# A helical minibinder against N-acetylglutamate synthase

A tryptophan stands out on the β-sheet of the target, N-acetylglutamate synthase, where both helices of a 93-residue minibinder meet its indole ring. Valines and a leucine extend the nonpolar surface, with charged side chains around them.

Target sequence, possibly a single domain of the enzyme: MARSLDGLVLAPVADQAPGQVGTRTRFTYHEKDGEIWAEYTGGDVVRGHLVGTREGDRLDFRYVQLKEDGTTSSGHCVSTVVELPDGRVRLEESWEWESQAGSGTSVVEQVTAHEH

Starting binder: NNEDEAAIAELEQMIRRLYELYQLARRLRAARNRQQQQGGGQQQELEDLPFDFDDELYTAQDLQELEAFRQVLRALRRQLRRMRRRAAARAQQ

Structure prediction before any mutation:
Amino acid sequence: MARSLDGLVLAPVADQAPGQVGTRTRFTYHEKDGEIWAEYTGGDVVRGHLVGTREGDRLDFRYVQLKEDGTTSSGHCVSTVVELPDGRVRLEESWEWESQAGSGTSVVEQVTAHEH
Amino acid sequence: NNEDEAAIAELEQMIRRLYELYQLARRLRAARNRQQQQGGGQQQELEDLPFDFDDELYTAQDLQELEAFRQVLRALRRQLRRMRRRAAARAQQ
Repeated sequence: MARSLDGLVLAPVADQAPGQVGTRTRFTYHEKDGEIWAEYTGGDVVRGHLVGTREGDRLDFRYVQLKEDGTTSSGHCVSTVVELPDGRVRLEESWEWESQAGSGTSVVEQVTAHEH
Repeated sequence: NNEDEAAIAELEQMIRRLYELYQLARRLRAARNRQQQQGGGQQQELEDLPFDFDDELYTAQDLQELEAFRQVLRALRRQLRRMRRRAAARAQQ
């Protein structure tokens, strides 16, 4: 089983469609006892929250968010946790909206800031 | 013990931020509906609004989306209770 997500900051590797997360969005993940949760902000997202479970390297969670245009959305996501050769974490995500039709995929990766 | 306190405090702040976000989402949707319907009542106190009877203030889609927020909030509150119970049990050992 790959590394714990607790305390990791992840960001999308590419911008998504308008009104979705983008490369400026930052997810701060937490993990304890098979449960995961995160808060995220940036890009077109004022703030979002997700909560779910982890079994092995599979995440299964729901999310809700408020966007800059004042609308809200919610959905469900299944992610695969992958360790990159340099030790960083990548999540390969398969999501679907619950508030509207639509589904897609995305990739977020642990950001490595030059921290002092 | 310090590790438990920090994790609990962080989750508490996240829950507070989500609650504030939920309240903002409610206000934005209610304001749109109020523009279409002038009720005339001045309801500045949340306890005076019949939250259980506010179907006239929100569309069905609004209620569904607001319920999604409430479900995530409930899940985080459940996680907070678990963390507090585990911390209390460790403190008594």

Every structure and binding effect described here is computed rather than measured. Each round mutates the best design so far. Target residues, such as the tryptophan, target W37, are labelled as the target's, and all others belong to the binder.

## Helix 1 beside target R47 and H49

Round 1 tests R17→Q + L21→H. R17 forms a salt bridge with target E39 and a backbone hydrogen bond to target R47, while L21 rests on target R47 and L66. The calculation strongly disfavors the pair. It finds no reliable placement for the binder, so new contacts cannot be read. Losing the leucine's nonpolar packing is a plausible cause, though the mutations are not separated.

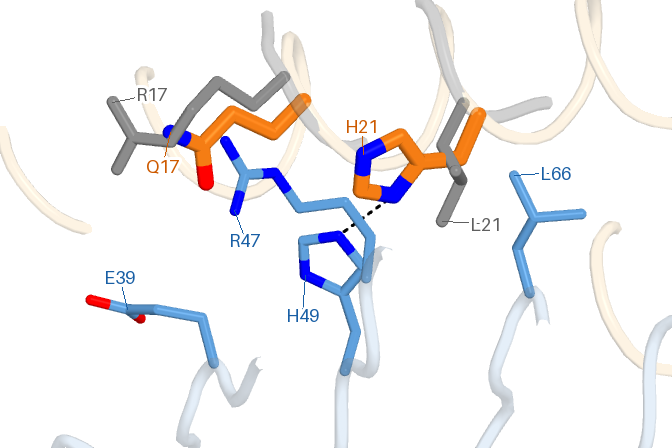
R17→Q + L21→H near target E39, R47, H49 and L66, with old side chains in gray, new ones in orange and target residues in blue. Throughout, dashed lines are the polar contacts of just the one model drawn; the description keeps to bonds found in a majority of the models.

Round 2 makes R17→D alone, reversing the charge that pairs with target E39. This is predicted to boost binding, and D17 is carried forward. The aspartate only grazes target R47, and contacts shift elsewhere: A7 reaches target W37, while V72 and A75 leave target V51. Removing a positive charge beside target R47 may be worth more than the salt bridge.

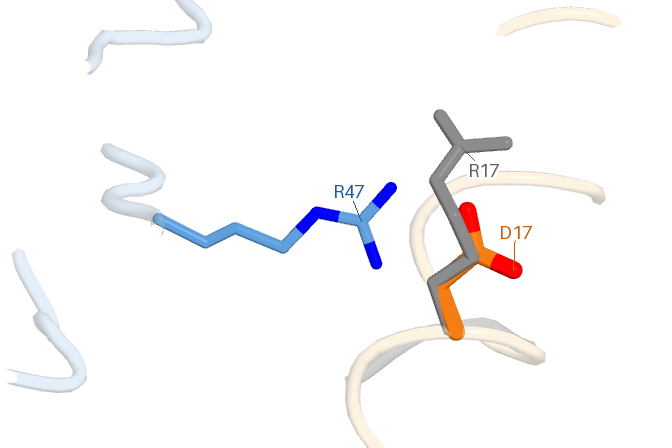
R17→D beside target R47, with the old binder laid onto the new pose.

In round 3, L18→K replaces a leucine lying against target H49 and V64. Predicted binding falls sharply, and the complex has no dependable pose. The likely problem is the cost of burying a charge against a partly nonpolar patch.

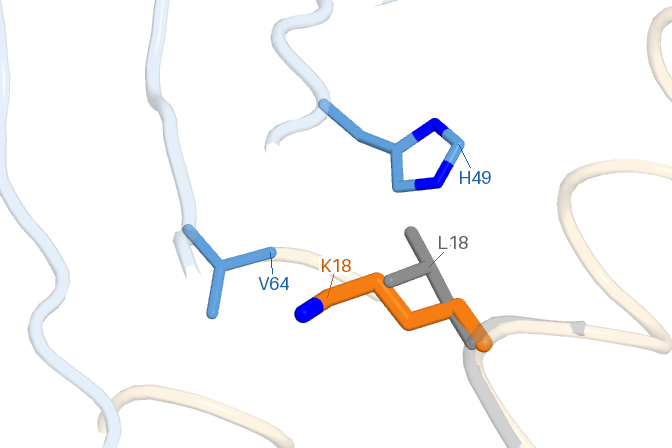
L18→K near target H49 and V64, with the variant laid onto the earlier design's pose.

Round 4 tries L18→T at the same contact with target H49 and V64. The mutation is strongly disfavored by the calculation. Threonine touches target H49 and hydrogen-bonds to it, but no longer reaches target V64. Together with the lysine result, this suggests that the position needs leucine's nonpolar bulk, for which a hydrogen bond is a poor substitute.

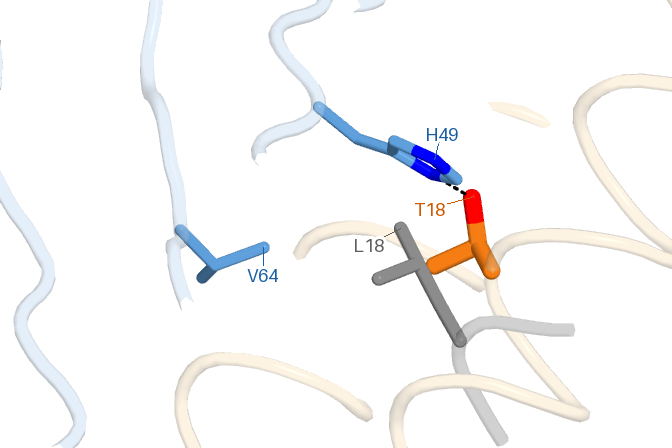
L18→T with target H49 and V64.

## The strands around target W37 and V51

Round 5 introduces L11→F where leucine leans on target W37. Predicted binding is essentially unchanged, and L11 stays. Phenylalanine keeps that contact and adds target V51, but M83 loses its hold on target W37 and Q79 its hydrogen bond to target E35. The gains and losses may cancel.

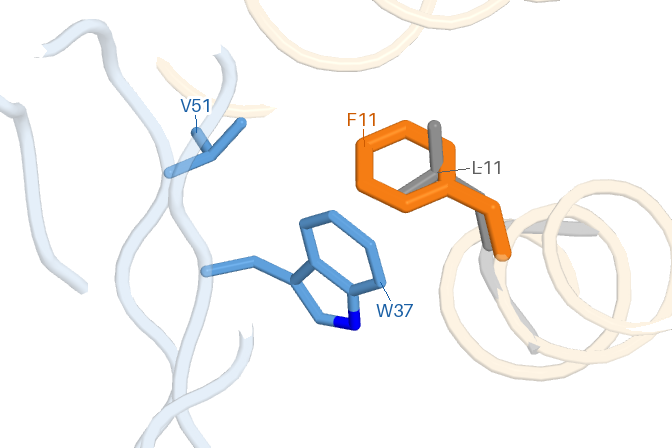
L11→F with target W37 and V51.

Round 6 applies R82→E to a helix 2 arginine that forms a salt bridge with target E35. The change is predicted to diminish binding greatly. The glutamate hardly meets target E35, probably because an attractive pair has become two negative charges that repel.

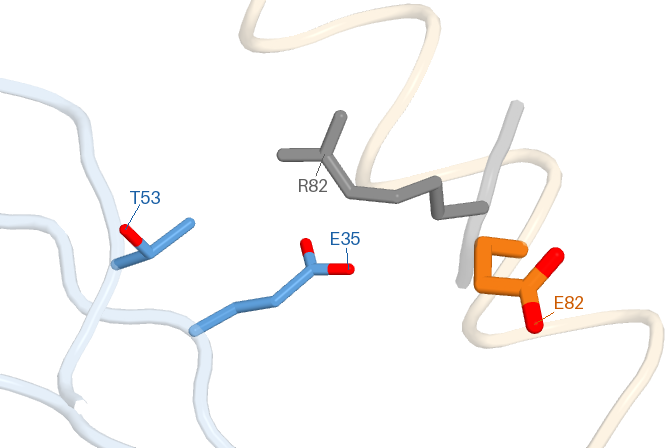
R82→E near target E35 and T53.

In round 7, M14→Y replaces a methionine nestled against target W37, E39 and H49. The calculation comes out heavily against it. Tyrosine retains those neighbors and hydrogen-bonds to target H49 and the backbone of target A38 and L50. However, A7 leaves target W37, and Q64 and A68 lose packing at target S99 and E98. The rigid ring may be too large here, shifting the binder despite the attractive local bonds.

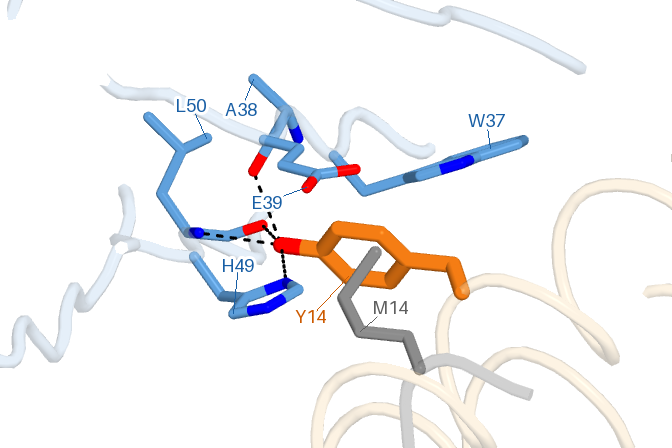
M14→Y among target W37, A38, E39, H49 and L50.

Round 8 makes V72→Y, enlarging a valine that sits on target R62, Y63 and V64. Binding is predicted to diminish. Tyrosine additionally reaches target H49, L50 and V51 and bonds to the backbone of target L50, while E10 loses its hydrogen bond to target H30. Crowding is a possible reason, although the contacts alone do not explain the result.

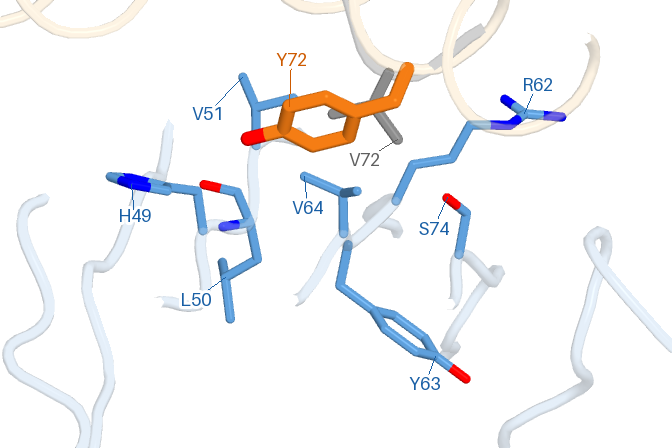
V72→Y among target H49, L50, V51, R62, Y63 and V64.

## The binder's N-terminus and target K32

Round 9 tests D4→S. The aspartate pairs with target K32 but also lies near the like charge of target D33. The calculation disfavors the swap. Serine makes only glancing contact with target K32, which suggests that the salt bridge outweighs the neighboring repulsion.

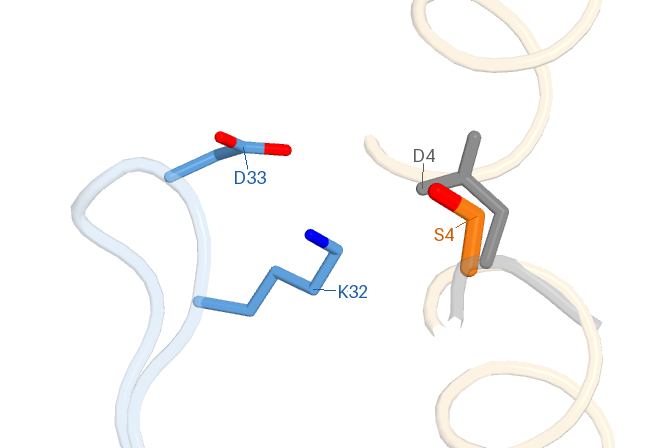
D4→S beside target K32 and D33.

Round 10 combines E3→L + D4→P, replacing acids that each form a salt bridge with target K32. A large drop in binding is predicted. L3 finds no lasting partner and P4 scarcely reaches the lysine, although N2 gains a backbone hydrogen bond to it. Lost charge pairing probably contributes, and proline may also alter the start of the helix.

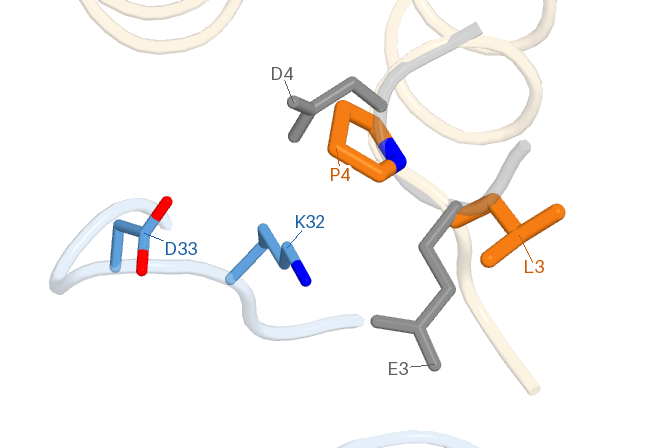
E3→L + D4→P near target K32 and D33.

## The sheet and its rim, from target K32 to E39

Round 11 pairs A68→Q + Q79→M. A68 touches target E98 and S99. Q79 lies against target E35 and V51, with hydrogen bonds to target E35 and the backbone of target I36 and G52. The pair is favored by the calculation, and both mutations join D17 in the best design so far.

Q68 hydrogen-bonds to target R62 and rests on target S74, while M79 fits against target E35, W37 and V51. A flexible nonpolar chain plausibly suits the tryptophan and valine, and glutamine reaches polar partners that alanine cannot. Either mutation, or both, could account for the gain.

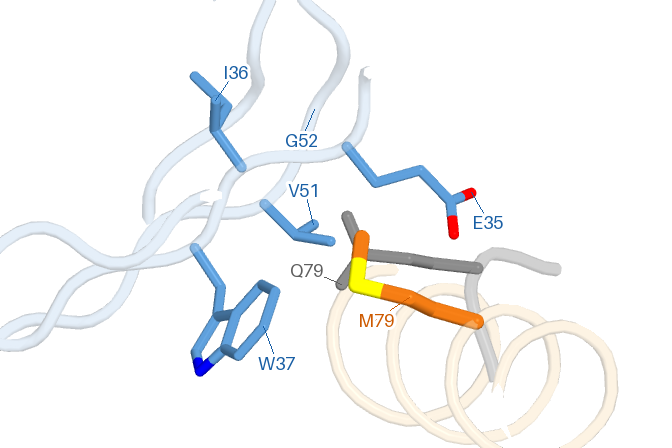
Q79→M among target E35, I36, W37, V51 and G52.

In round 12, M79→R + R82→N alters both the methionine on target E35, W37 and V51 and the arginine paired with target E35. The combination is predicted to diminish binding severely, and no trustworthy pose emerges. It puts a charge on a largely nonpolar patch and removes a salt bridge, either of which could be costly.

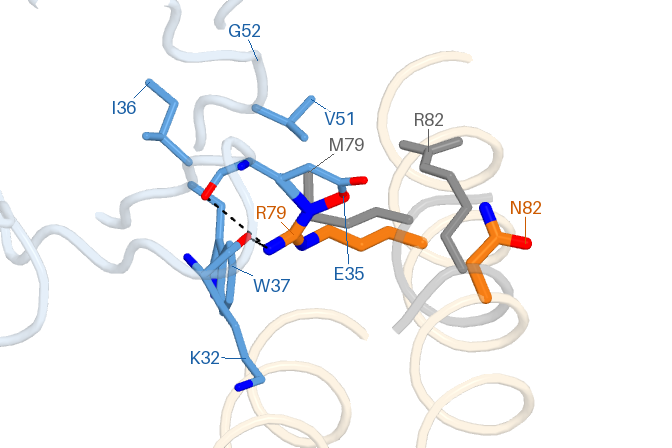
M79→R + R82→N near target K32, E35, W37 and V51.

Round 13 makes D4→K + M14→W. D4 pairs with target K32, and M14 now covers target W37, A38 and E39. The calculation strongly disfavors this variant and cannot place it with confidence. Lysine would be expected to repel target K32, and tryptophan may crowd position 14 as tyrosine seems to, but their shares are unknown.

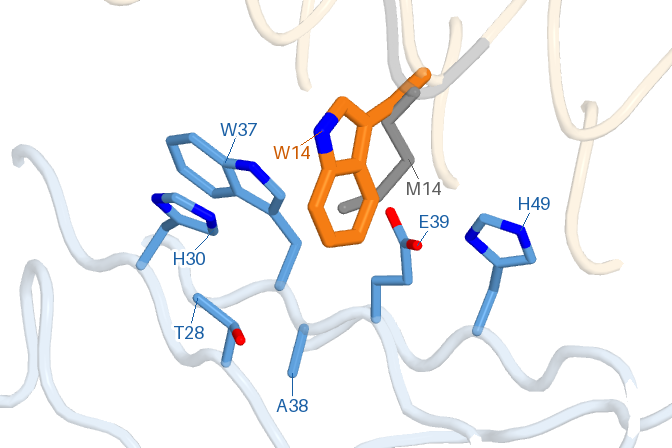
M14→W near target H30, W37, A38, E39 and H49.

Round 14 tries D4→S + R90→K. D4 has its salt bridge to target K32, while R90 pairs with target D33 close to that same lysine. Modelled binding is much weaker. Serine just brushes target K32, and K90 holds no persistent target contact despite keeping the positive charge. Arginine's longer reach may matter, but D4→S is already disfavored alone in round 9, so the loss cannot be assigned to R90→K.

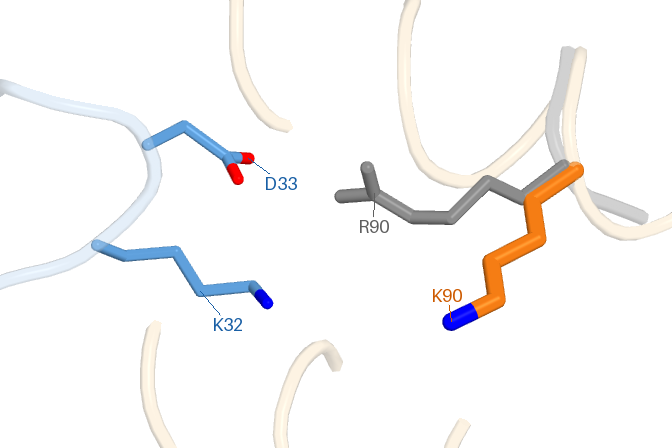
R90→K beside target K32 and D33.

## Along the face of helix 1

In round 15, M14→S shortens the side chain lying over target W37, A38 and E39. The mutation is predicted to boost binding and is carried forward. Serine hydrogen-bonds to target E39 and H49, and L76 gains contact with target W37. A small polar group may satisfy these neighbors while letting the helices settle onto the sheet. Tyrosine also bonds to target H49, so size is the likelier difference between them.

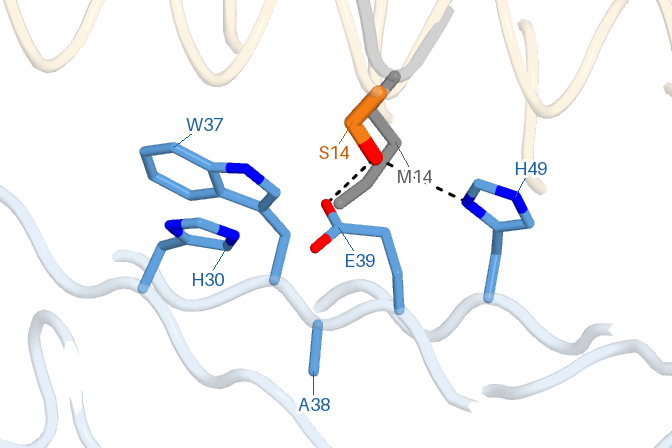
M14→S among target H30, W37, A38, E39 and H49.

Round 16 places L21→P at the leucine resting on target R47 and L66. The calculation disfavors it. Proline touches the same residues, but L28 loses contact with target L66. Because proline lacks the amide hydrogen needed for helical hydrogen bonding, a distortion of helix 1 is a reasonable explanation.

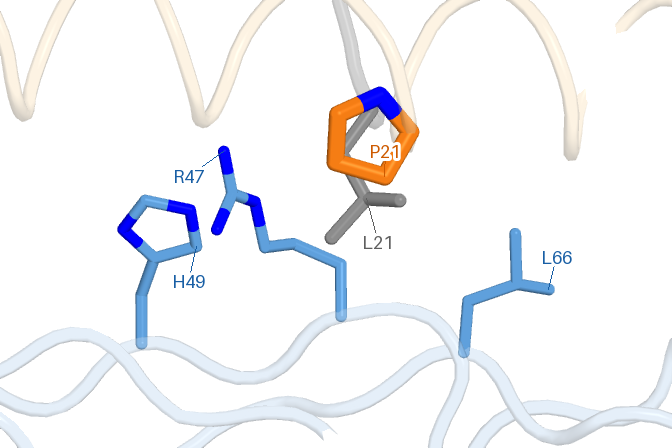
L21→P near target R47, H49 and L66.

Round 17 tests E10→A + D17→Q. E10 touches and hydrogen-bonds to target H30 while sitting near the negative target D6, and D17 makes a backbone hydrogen bond to target R47. The calculation shows no clear preference, so neither mutation is kept. Alanine only skims target H30 and W37, and glutamine preserves the backbone bond. Relief from repulsion may offset the bond lost at position 10, and position 17 may benefit more from lacking arginine than from carrying an acid.

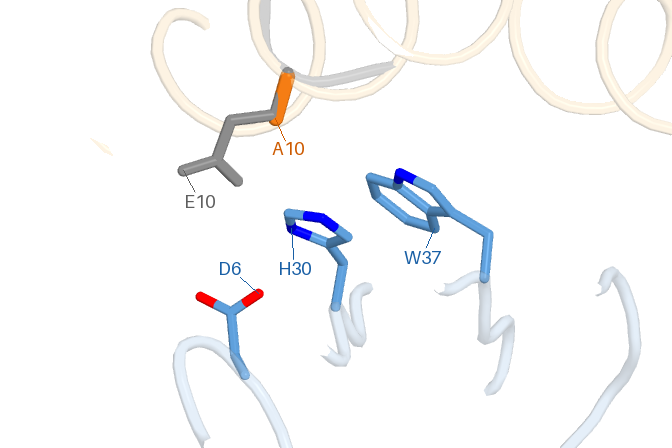
E10→A near target D6, H30 and W37.

## Neighbors of target W37 and the binder's loop

Round 18 combines L11→F + F53→E. L11 lies on target W37, whereas F53, in the binder's loop, has no stable contact with the target. Binding is predicted to fall steeply. F11 still meets target W37 and E53 stays off the interface, but S14 loses its hydrogen bond to target H49. The neutral result for L11→F in round 5 casts suspicion on F53→E, perhaps through the binder's own fold. The design has changed since that round, however, so phenylalanine may also fit less well beside S14.

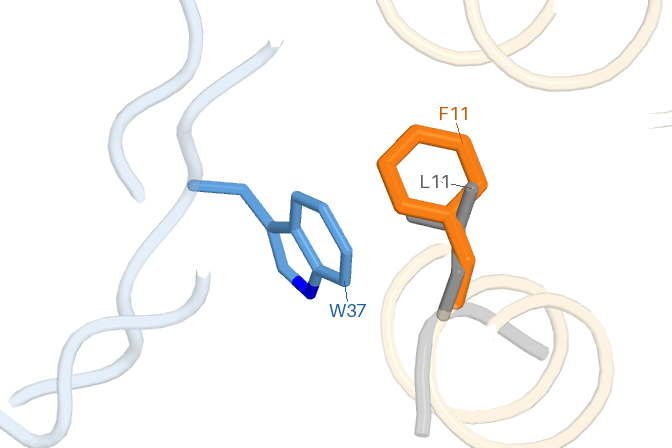
L11→F against target W37.

Round 19 makes M83→D at a methionine that lies against target K32 and W37. This is disfavored by the calculation. Aspartate gives up that packing and sits near the negative target D33 and E35, so lost nonpolar contact and repulsion probably both contribute.

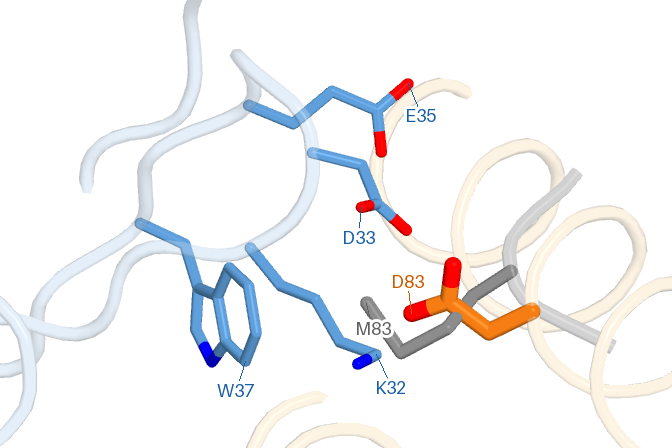
M83→D among target K32, D33, E35 and W37.

## The whole interface

The best design overall is that of round 15, carrying M14→S + R17→D + A68→Q + Q79→M. The calculation strongly favors it over the start and models its interface with confidence.

Final binder: NNEDEAAIAELEQSIRDLYELYQLARRLRAARNRQQQQGGGQQQELEDLPFDFDDELYTAQDLQELEQFRQVLRALRRMLRRMRRRAAARAQQ

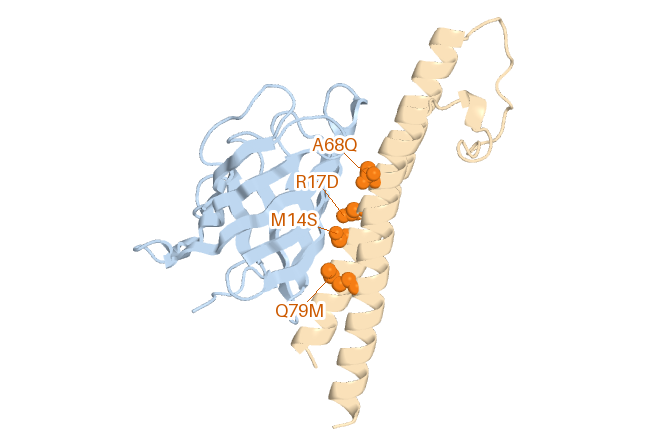
The final complex, with the target in pale blue, the binder in pale orange and side chains that differ from the start as orange spheres.

The predictions favor medium-sized nonpolar side chains across the sheet. L11, L76, M79 and M83 surround target W37, V72 covers target V51 and V64, L18 rests on target H49, and L21 lies on target R47 and L66. M79 is supported only together with Q68, which touches target S74. Position 14 does best with a small hydrogen-bonding residue facing target E39 and H49, and position 17 does better with aspartate than arginine beside target R47.

At the rim, the predictions favor complementary charges: acids at positions 3 and 4 for target K32, and arginines toward target D33 and E35. Single mutations support D4 and R82, while the case for E3, R86 and R90 rests on modelled contacts or combined mutations.

The calculations argue against aromatic bulk at positions 14 and 72, charged or small polar residues at 18, proline at 21, and acids at 82 or 83. Loop position 53 also calls for caution, despite lying off the interface. Added hydrogen bonds do not by themselves improve predicted binding, and appear to help only when the side chain also fits the available space.